Researcher: Which surface of the target, a YCII-related domain-containing protein, does this 91-residue minibinder cover?

Target: MRFMMLMIPLGYESAPPDVQLDPERVAAMMRYNEALKDAGVLITLEGLHPPSMGARVSFAGGKPVVTDGPFAEAKEVLGGYWMIEVASRNEAIAWAKQCPASENEIIEIRQVQEMADFSEEVQQAAAGFSELPHAGRA

Starting binder: GKGKYFKIMQIFKKMVLDKNGKYKSKESIEKMAEKVLEEYVPKEGYSPNSVLIILNVIANVYFEEDKKLYKEMKEILKEWEKYFEELEKLK

The predicted pose of the binder on its target:
């Protein structure tokens, strides 16, 4: 089973461009990432720049509209993620509990959809997309 | 894929759990931890920190519903963490 562990640093919604990281916190996180790799559960991970460097494309009016970040009223935004392969949701939670996160950080655990989770009709309609590279592959 | 978590999990099941899936004793965790550290730290090049994190994950998965056994396993792993921190100071 594949899960995403979504890092949500509280306050990141208003972080400036090129926010600096604390080297000691980075080193602790790198040791955690090494443990995920050594365990063989780590598929991939990425850090994300703050929303102030991002954009949204919305379709509410029937055509695309671009809105530059930071986003008004946005809360609990992504700062990064891991994708892991484990036997259960309980194991994914157990891994998240070991993260050297601060008290102002949340890890949201979401199961990745697999082709087998869909009906045969949906699988047939999606035939050929399994031939494409997955975005989560390093 | 199958990684070192799966291998350590199998050692844990063999050494720490009885035939009914129940916790044997504190000594069985200590022996399992010693075996894993002797086999994986020197032979496979694992950091002691990686091994301790893996063992903490296993504790959370298997002992969470038995608060007494969970606490006991966590205490043993905390003693191992202190031991490795002391070894690092001697390098």

Modeller: It covers two helical stretches and a short loop, where the target's nonpolar Ala35, Ala39, Val41, Ala94 and Trp95 lie among the polar Asp38, Glu91 and Gln98. The structures and binding effects here are model predictions, so experiments might show something different.

Researcher: Call the best design so far the incumbent, and build each mutant on it. Assume V61L is introduced. Is binding predicted to drop?

Modeller: Yes, it is predicted to drop. Val61, in the binder's third helix, rests against the target's Glu91. Leucine may fit that spot less well, but the mutant has no reliable placement to confirm it.

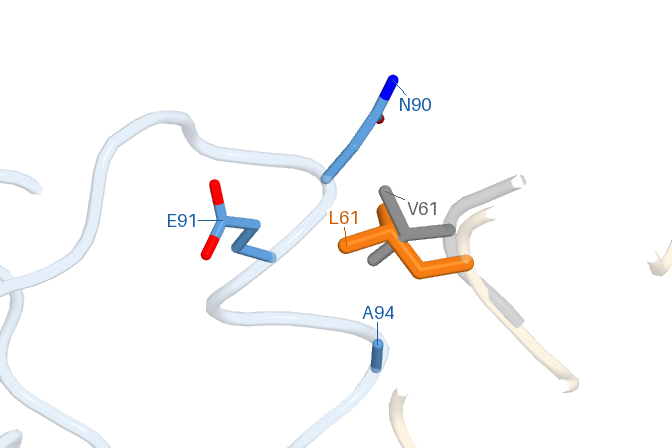
V61L is shown near target Asn90, Glu91 and Ala94, with the old side chain gray, the new one orange and target residues blue. These views use one predicted model apiece and draw its polar contacts as dashes; the discussion ignores those that don't recur across predictions.

Researcher: Does N60V retain, exceed or fall short of the incumbent's binding?

Modeller: It is predicted to fall far short. Binder Asn60, also in helix 3, touches target Ala94. Valine removes a polar amide and suits helices poorly, though with its position uncertain, either explanation is tentative.

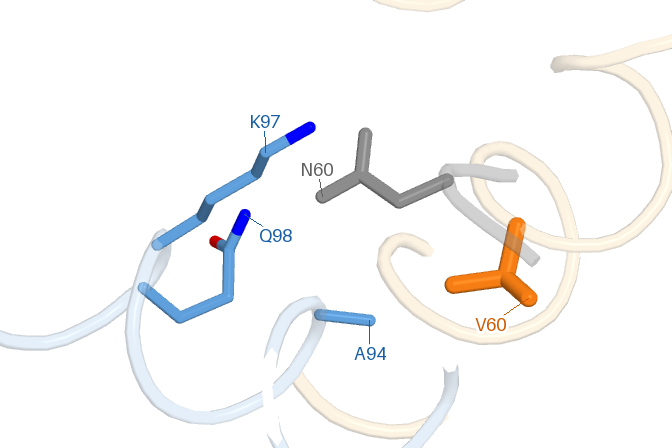
N60V is overlaid on the earlier design's pose, beside target Ala94, Lys97 and Gln98.

Researcher: I need a binder at least as good as the incumbent. Does S50D clear that bar?

Modeller: No, its predicted binding is far weaker. Ser50 in binder helix 3 sits against target Ala35 and hydrogen-bonds to Asp38. The mutant cannot be placed reliably, but aspartate would plausibly repel that acid.

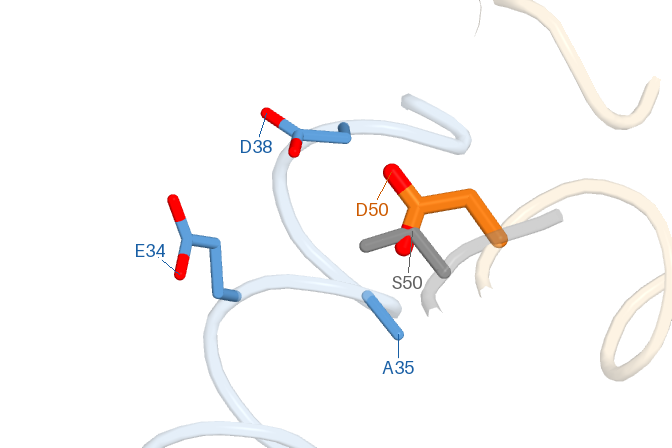
S50D is shown with target Glu34, Ala35 and Asp38.

Researcher: Assume K4S, Y5F and N60D go in together. Is binding predicted to drop?

Modeller: No, it is predicted to rise greatly, and this becomes the incumbent. In binder helix 1, Lys4 touches target Asp38 and Ala39, with a backbone hydrogen bond to the latter; Ser4 bonds to Asp38's backbone instead. Binder Phe5 keeps tyrosine's backbone bond to target Ala39 and its contacts with Ala39 and Trp95, but loses Val41 and Glu91. Binder Asp60 stays against target Ala94 and adds a hydrogen bond to Gln98. No single mutation can take the credit.

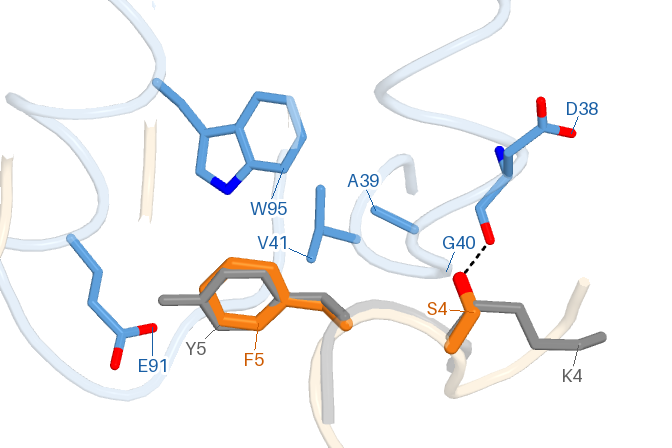
Y5F and K4S are shown with target Asp38, Ala39, Val41, Glu91 and Trp95.

Researcher: Determine whether S4A with S47L retains, exceeds or falls short of that binding.

Modeller: It falls far short in the prediction, with no trustworthy bound structure. Alanine lacks the hydroxyl of binder Ser4, while leucine adds nonpolar bulk at Ser47, a binder loop residue that only grazes target Glu34. Either could be responsible.

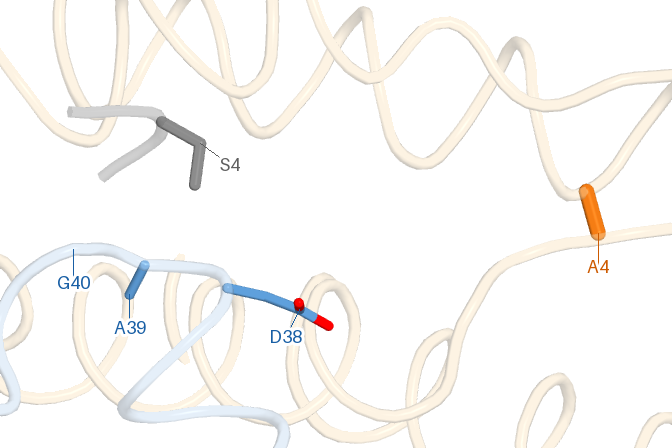
S4A is overlaid on the earlier design's pose, near target Asp38, Ala39 and Gly40.

Researcher: Is a mutant with S4H, S47Y and D60Y at least as good as the incumbent?

Modeller: No, it is computed to bind far worse, and how it sits is unclear. Rings replace three small binder side chains, including Asp60, the hydrogen-bond partner of target Gln98. Crowding is a reasonable guess.

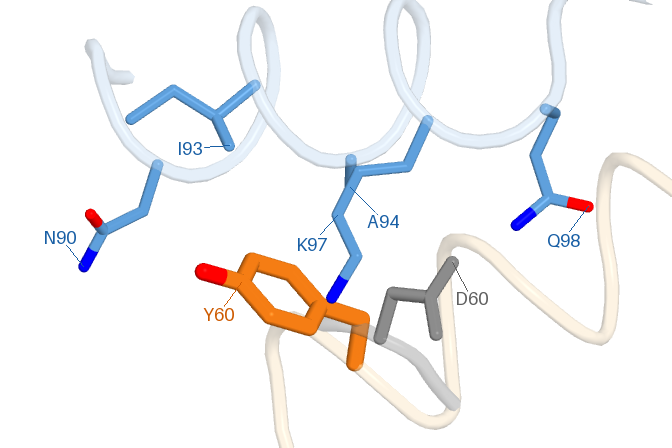
D60Y is shown with target Asn90, Ile93, Ala94, Lys97 and Gln98.

Researcher: Suppose F5Y, V57L and K74R are introduced. Does predicted binding drop?

Modeller: Yes, predicted binding drops steeply. Binder Phe5 and Val57, the latter in helix 3, both meet target Trp95, while binder Lys74 in helix 4 just brushes target Gln98. Larger side chains might disturb the fit around the tryptophan, but no dependable structure shows this.

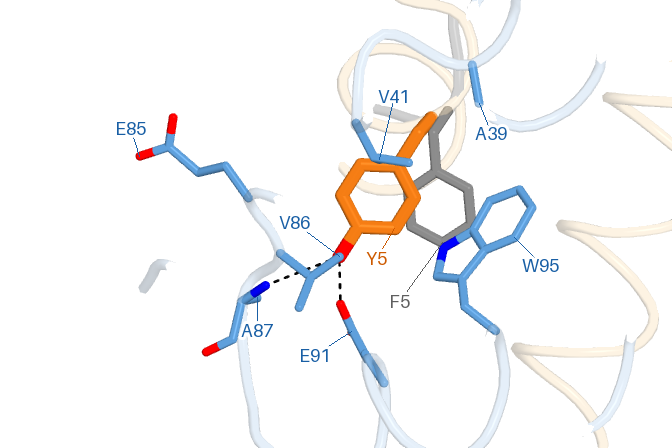
F5Y is shown with target residues including Ala39, Val41, Glu91 and Trp95.

Researcher: Do S4F, Y46R and V57Y together retain, exceed or fall short of the incumbent's binding?

Modeller: They are predicted to fall far short. The binder's loop residue Tyr46 leans on target Asp38, and binder Val57 on target Ala94 and Trp95. Tyrosine may be too big for valine's place, but three mutations and an unresolved placement leave the cause open.

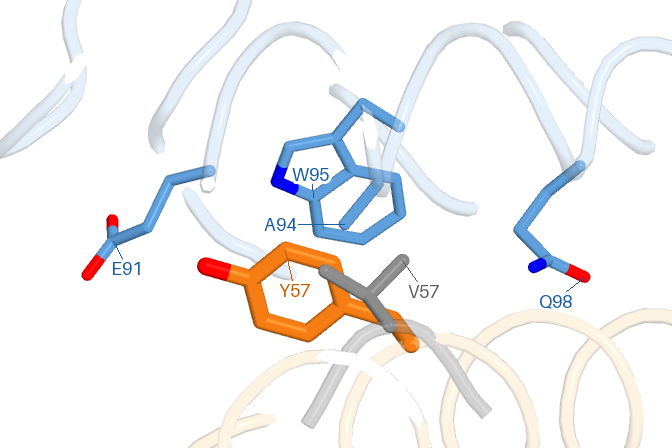
V57Y is shown with target Glu91, Ala94, Trp95 and Gln98.

Researcher: I need at least the incumbent's binding. Does S4L deliver it?

Modeller: Yes, it is predicted to surpass it, and is carried forward. Where binder Ser4 bonds to the backbone of target Asp38, Leu4 lies against Asp38 and Ala39 and makes a backbone-to-backbone hydrogen bond with Ala39. Binder Phe5 also gains contact with target Glu91. Leucine probably helps by covering nonpolar surface beyond serine's reach.

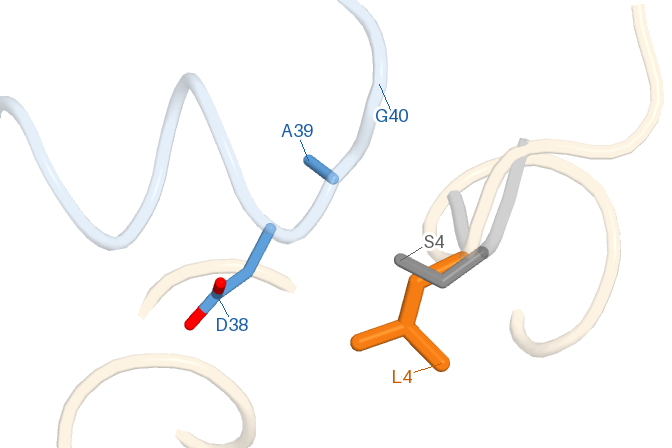
S4L is shown with target Asp38, Ala39 and Gly40.

Researcher: Assume D60N and F63E are introduced. Is binding expected to drop?

Modeller: No, it is expected to rise, so both join the incumbent. Binder Asn60 keeps aspartate's links to target Ala94 and Gln98, adding a hydrogen bond to Ala94's backbone and contact with Lys97. Its amide can donate hydrogen bonds, which a carboxylate cannot. In binder helix 3, Phe63 has no steady partner, whereas Glu63 forms a salt bridge with target Lys97. Elsewhere, binder Val61 reaches target Ala94 and binder Lys74 bonds to target Gln98, while binder Ile53 leaves target Trp95 and Gln98. Either mutation, or both, could supply the gain.

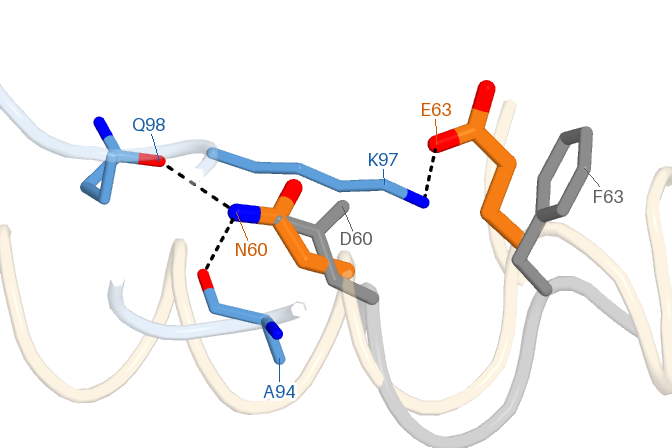
D60N and F63E are shown with target Ala94, Lys97 and Gln98.

Researcher: Determine whether F5N with V57A keeps, beats or misses that level.

Modeller: Its modelled binding misses by a wide margin. Binder Phe5 touches target Ala39, Val41, Glu91 and Trp95; Asn5 keeps only Ala39. Binder Ala57 keeps target Trp95 but loses Ala94 and Gln98. Both backbone bonds to target Ala39 also disappear. The smaller side chains seem to leave the nonpolar patch poorly covered.

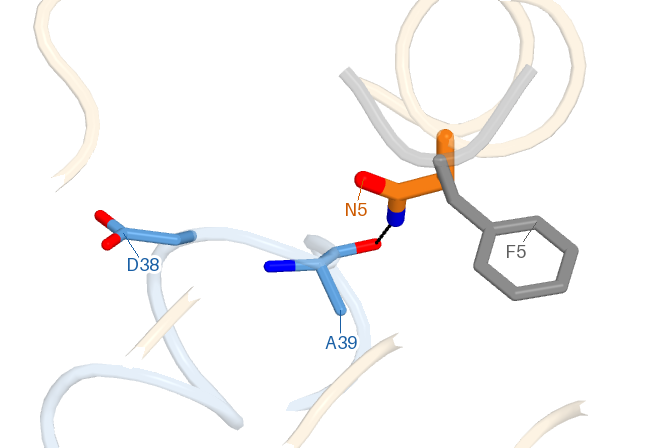
F5N is shown near target Asp38 and Ala39, with the old binder overlaid on the new pose.

Researcher: Does the combination of I11V, N60D and I76V clear the incumbent's bar?

Modeller: No, it is predicted to fall short. Binder positions 11 and 76, in helices 1 and 4, make no lasting target contact before or after. Binder Asp60 loses the bond to target Ala94's backbone and the contact with Lys97, and other contacts shift. That suggests asparagine suits this site better, although the valines could affect the binder's fold.

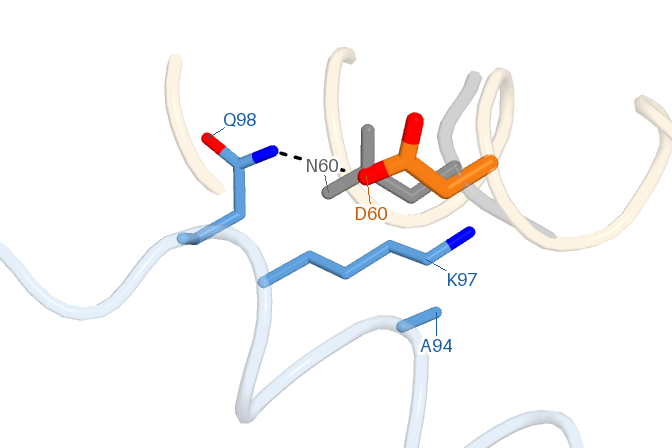
N60D is shown with target Ala94, Lys97 and Gln98.

Researcher: Suppose Y46I, S47T and S50N go in. Is binding predicted to drop?

Modeller: Yes, a drop is predicted. Binder Ile46 still touches target Asp38, Thr47 gives up serine's glancing contacts, and binder Asn50 keeps the hydrogen bond to Asp38 but no longer nestles against it. Binder Ile54 also loses target Trp95, so the fit may be looser.

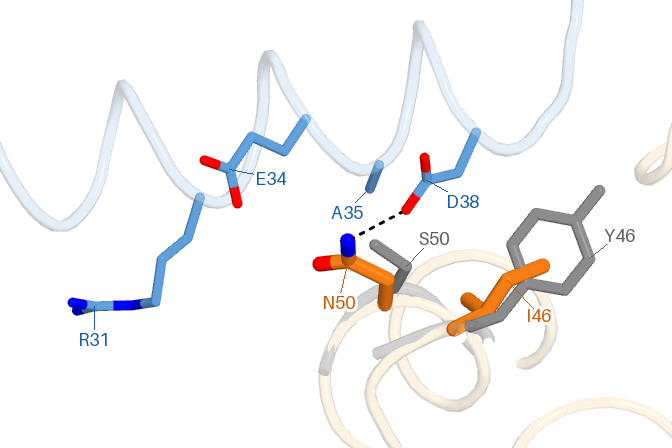
S50N and Y46I are shown with target Arg31, Glu34, Ala35 and Asp38.

Researcher: Does a mutant with I54T, V57K and E63D retain, exceed or fall short of the incumbent's binding?

Modeller: Computed binding falls far short, and no convincing arrangement emerges. In binder helix 3, Ile54 and Val57 both cover target Trp95, where a hydroxyl and a charge would probably be costly to bury. The shorter binder Asp63 might also struggle to reach target Lys97.

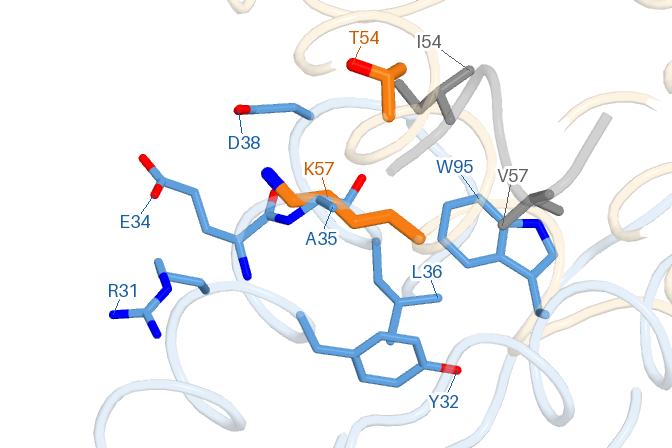
V57K and I54T are overlaid on the earlier design's pose, with target residues including Ala35, Asp38 and Trp95.

Researcher: I need to match the incumbent at least. Does S50E manage that?

Modeller: No, it is predicted to bind far worse. Binder Glu50 still touches target Ala35 and Asp38, but serine's hydrogen bond gives way to a negative charge beside that aspartate. Binder Leu4 and Ile54 lose contacts too. Repulsion would explain both this and S50D.

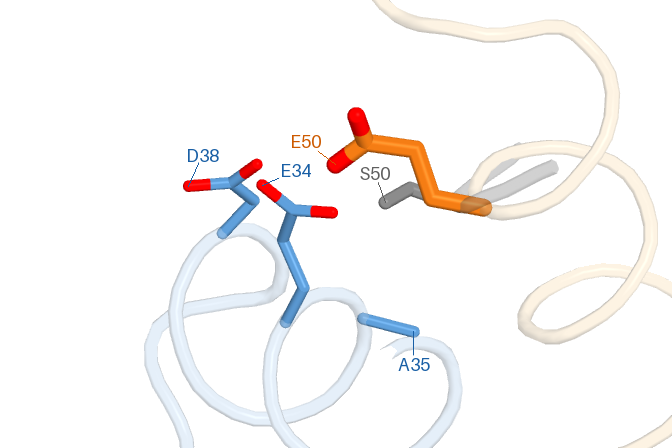
S50E is shown with target Glu34, Ala35 and Asp38.

Researcher: Assume F5T and V61L are introduced. Does modelled binding drop?

Modeller: Yes, it is predicted to drop. Binder Thr5 only skims the patch that phenylalanine covers and lacks its backbone bond to target Ala39. Binder Leu61 touches target Asn90 and Ala94, but loses Glu91 and valine's backbone bond to Asn90. Both may contribute, since V61L alone is also unfavorable in the starting design.

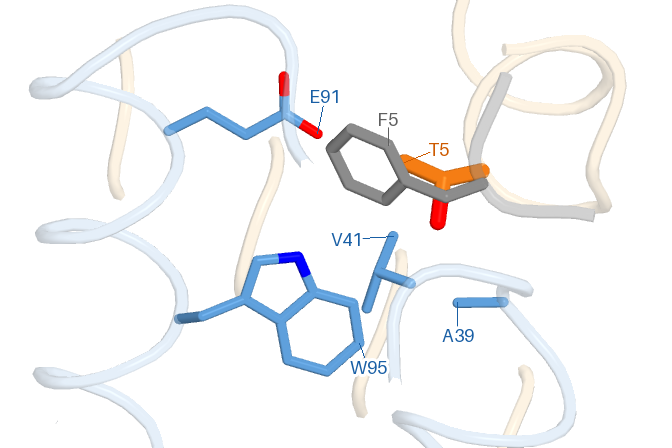
F5T is shown with target Ala39, Val41, Glu91 and Trp95.

Researcher: Determine whether F5Q with S50N retains, exceeds or falls short of the incumbent's binding.

Modeller: It is predicted to fall short. Binder Gln5 keeps its hold on target Ala39 and Val41, and hydrogen-bonds to Glu91 and Trp95 in place of the ring's close contact. Binder Asn50 keeps serine's partners and adds target Glu34. The contacts offer no clear explanation, though polar bonds may not repay the lost nonpolar cover.

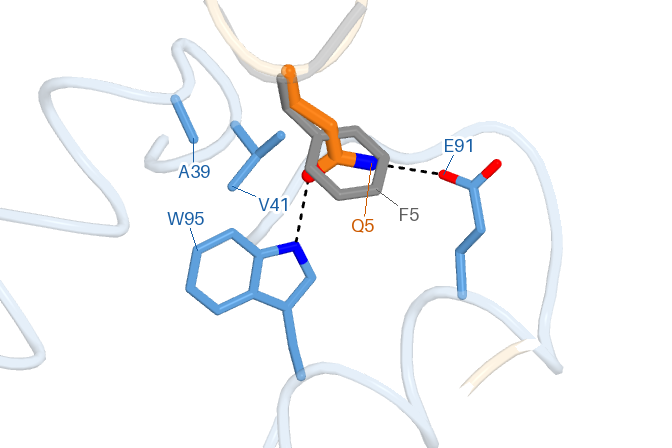
F5Q is shown with target Ala39, Val41, Glu91 and Trp95.

Researcher: Which design ranks best overall?

Modeller: The one carrying K4L, Y5F and F63E relative to the start, with asparagine again at position 60. It is predicted to bind far better than the starting design, with a confidently modelled interface.

Final binder: GKGLFFKIMQIFKKMVLDKNGKYKSKESIEKMAEKVLEEYVPKEGYSPNSVLIILNVIANVYEEEDKKLYKEMKEILKEWEKYFEELEKLK

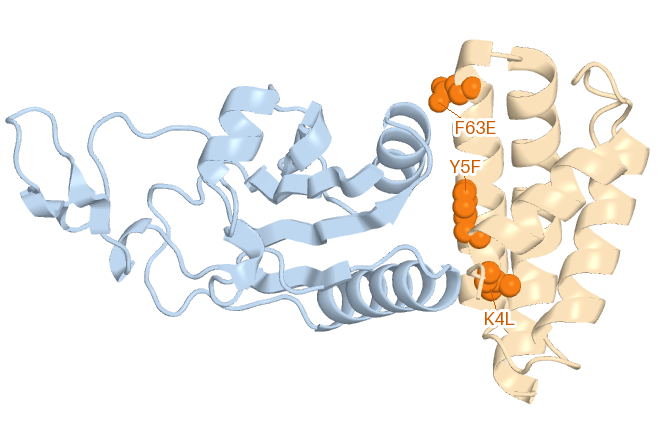
The final complex is shown with the target pale blue, the binder pale orange and side chains that differ from the start as orange spheres.

Researcher: What does this target want from a binder?

Modeller: The predictions favor a nonpolar center: binder Leu4 and Phe5 against target Ala39, both bonded to its backbone, and binder Phe5, Ile54 and Val57 around target Trp95. At the rim, they favor a small hydrogen-bond donor, binder Ser50, facing target Asp38; an amide, binder Asn60, between target Ala94 and Gln98; and an acid, binder Glu63, reaching target Lys97.

Single mutations argue against acids at binder position 50, valine at 60 and leucine at 61. Mutants with small or polar replacements for binder Phe5, or with Val57 enlarged, shrunk or charged, are also predicted to bind worse, though that advice is less certain because those mutations always come with others.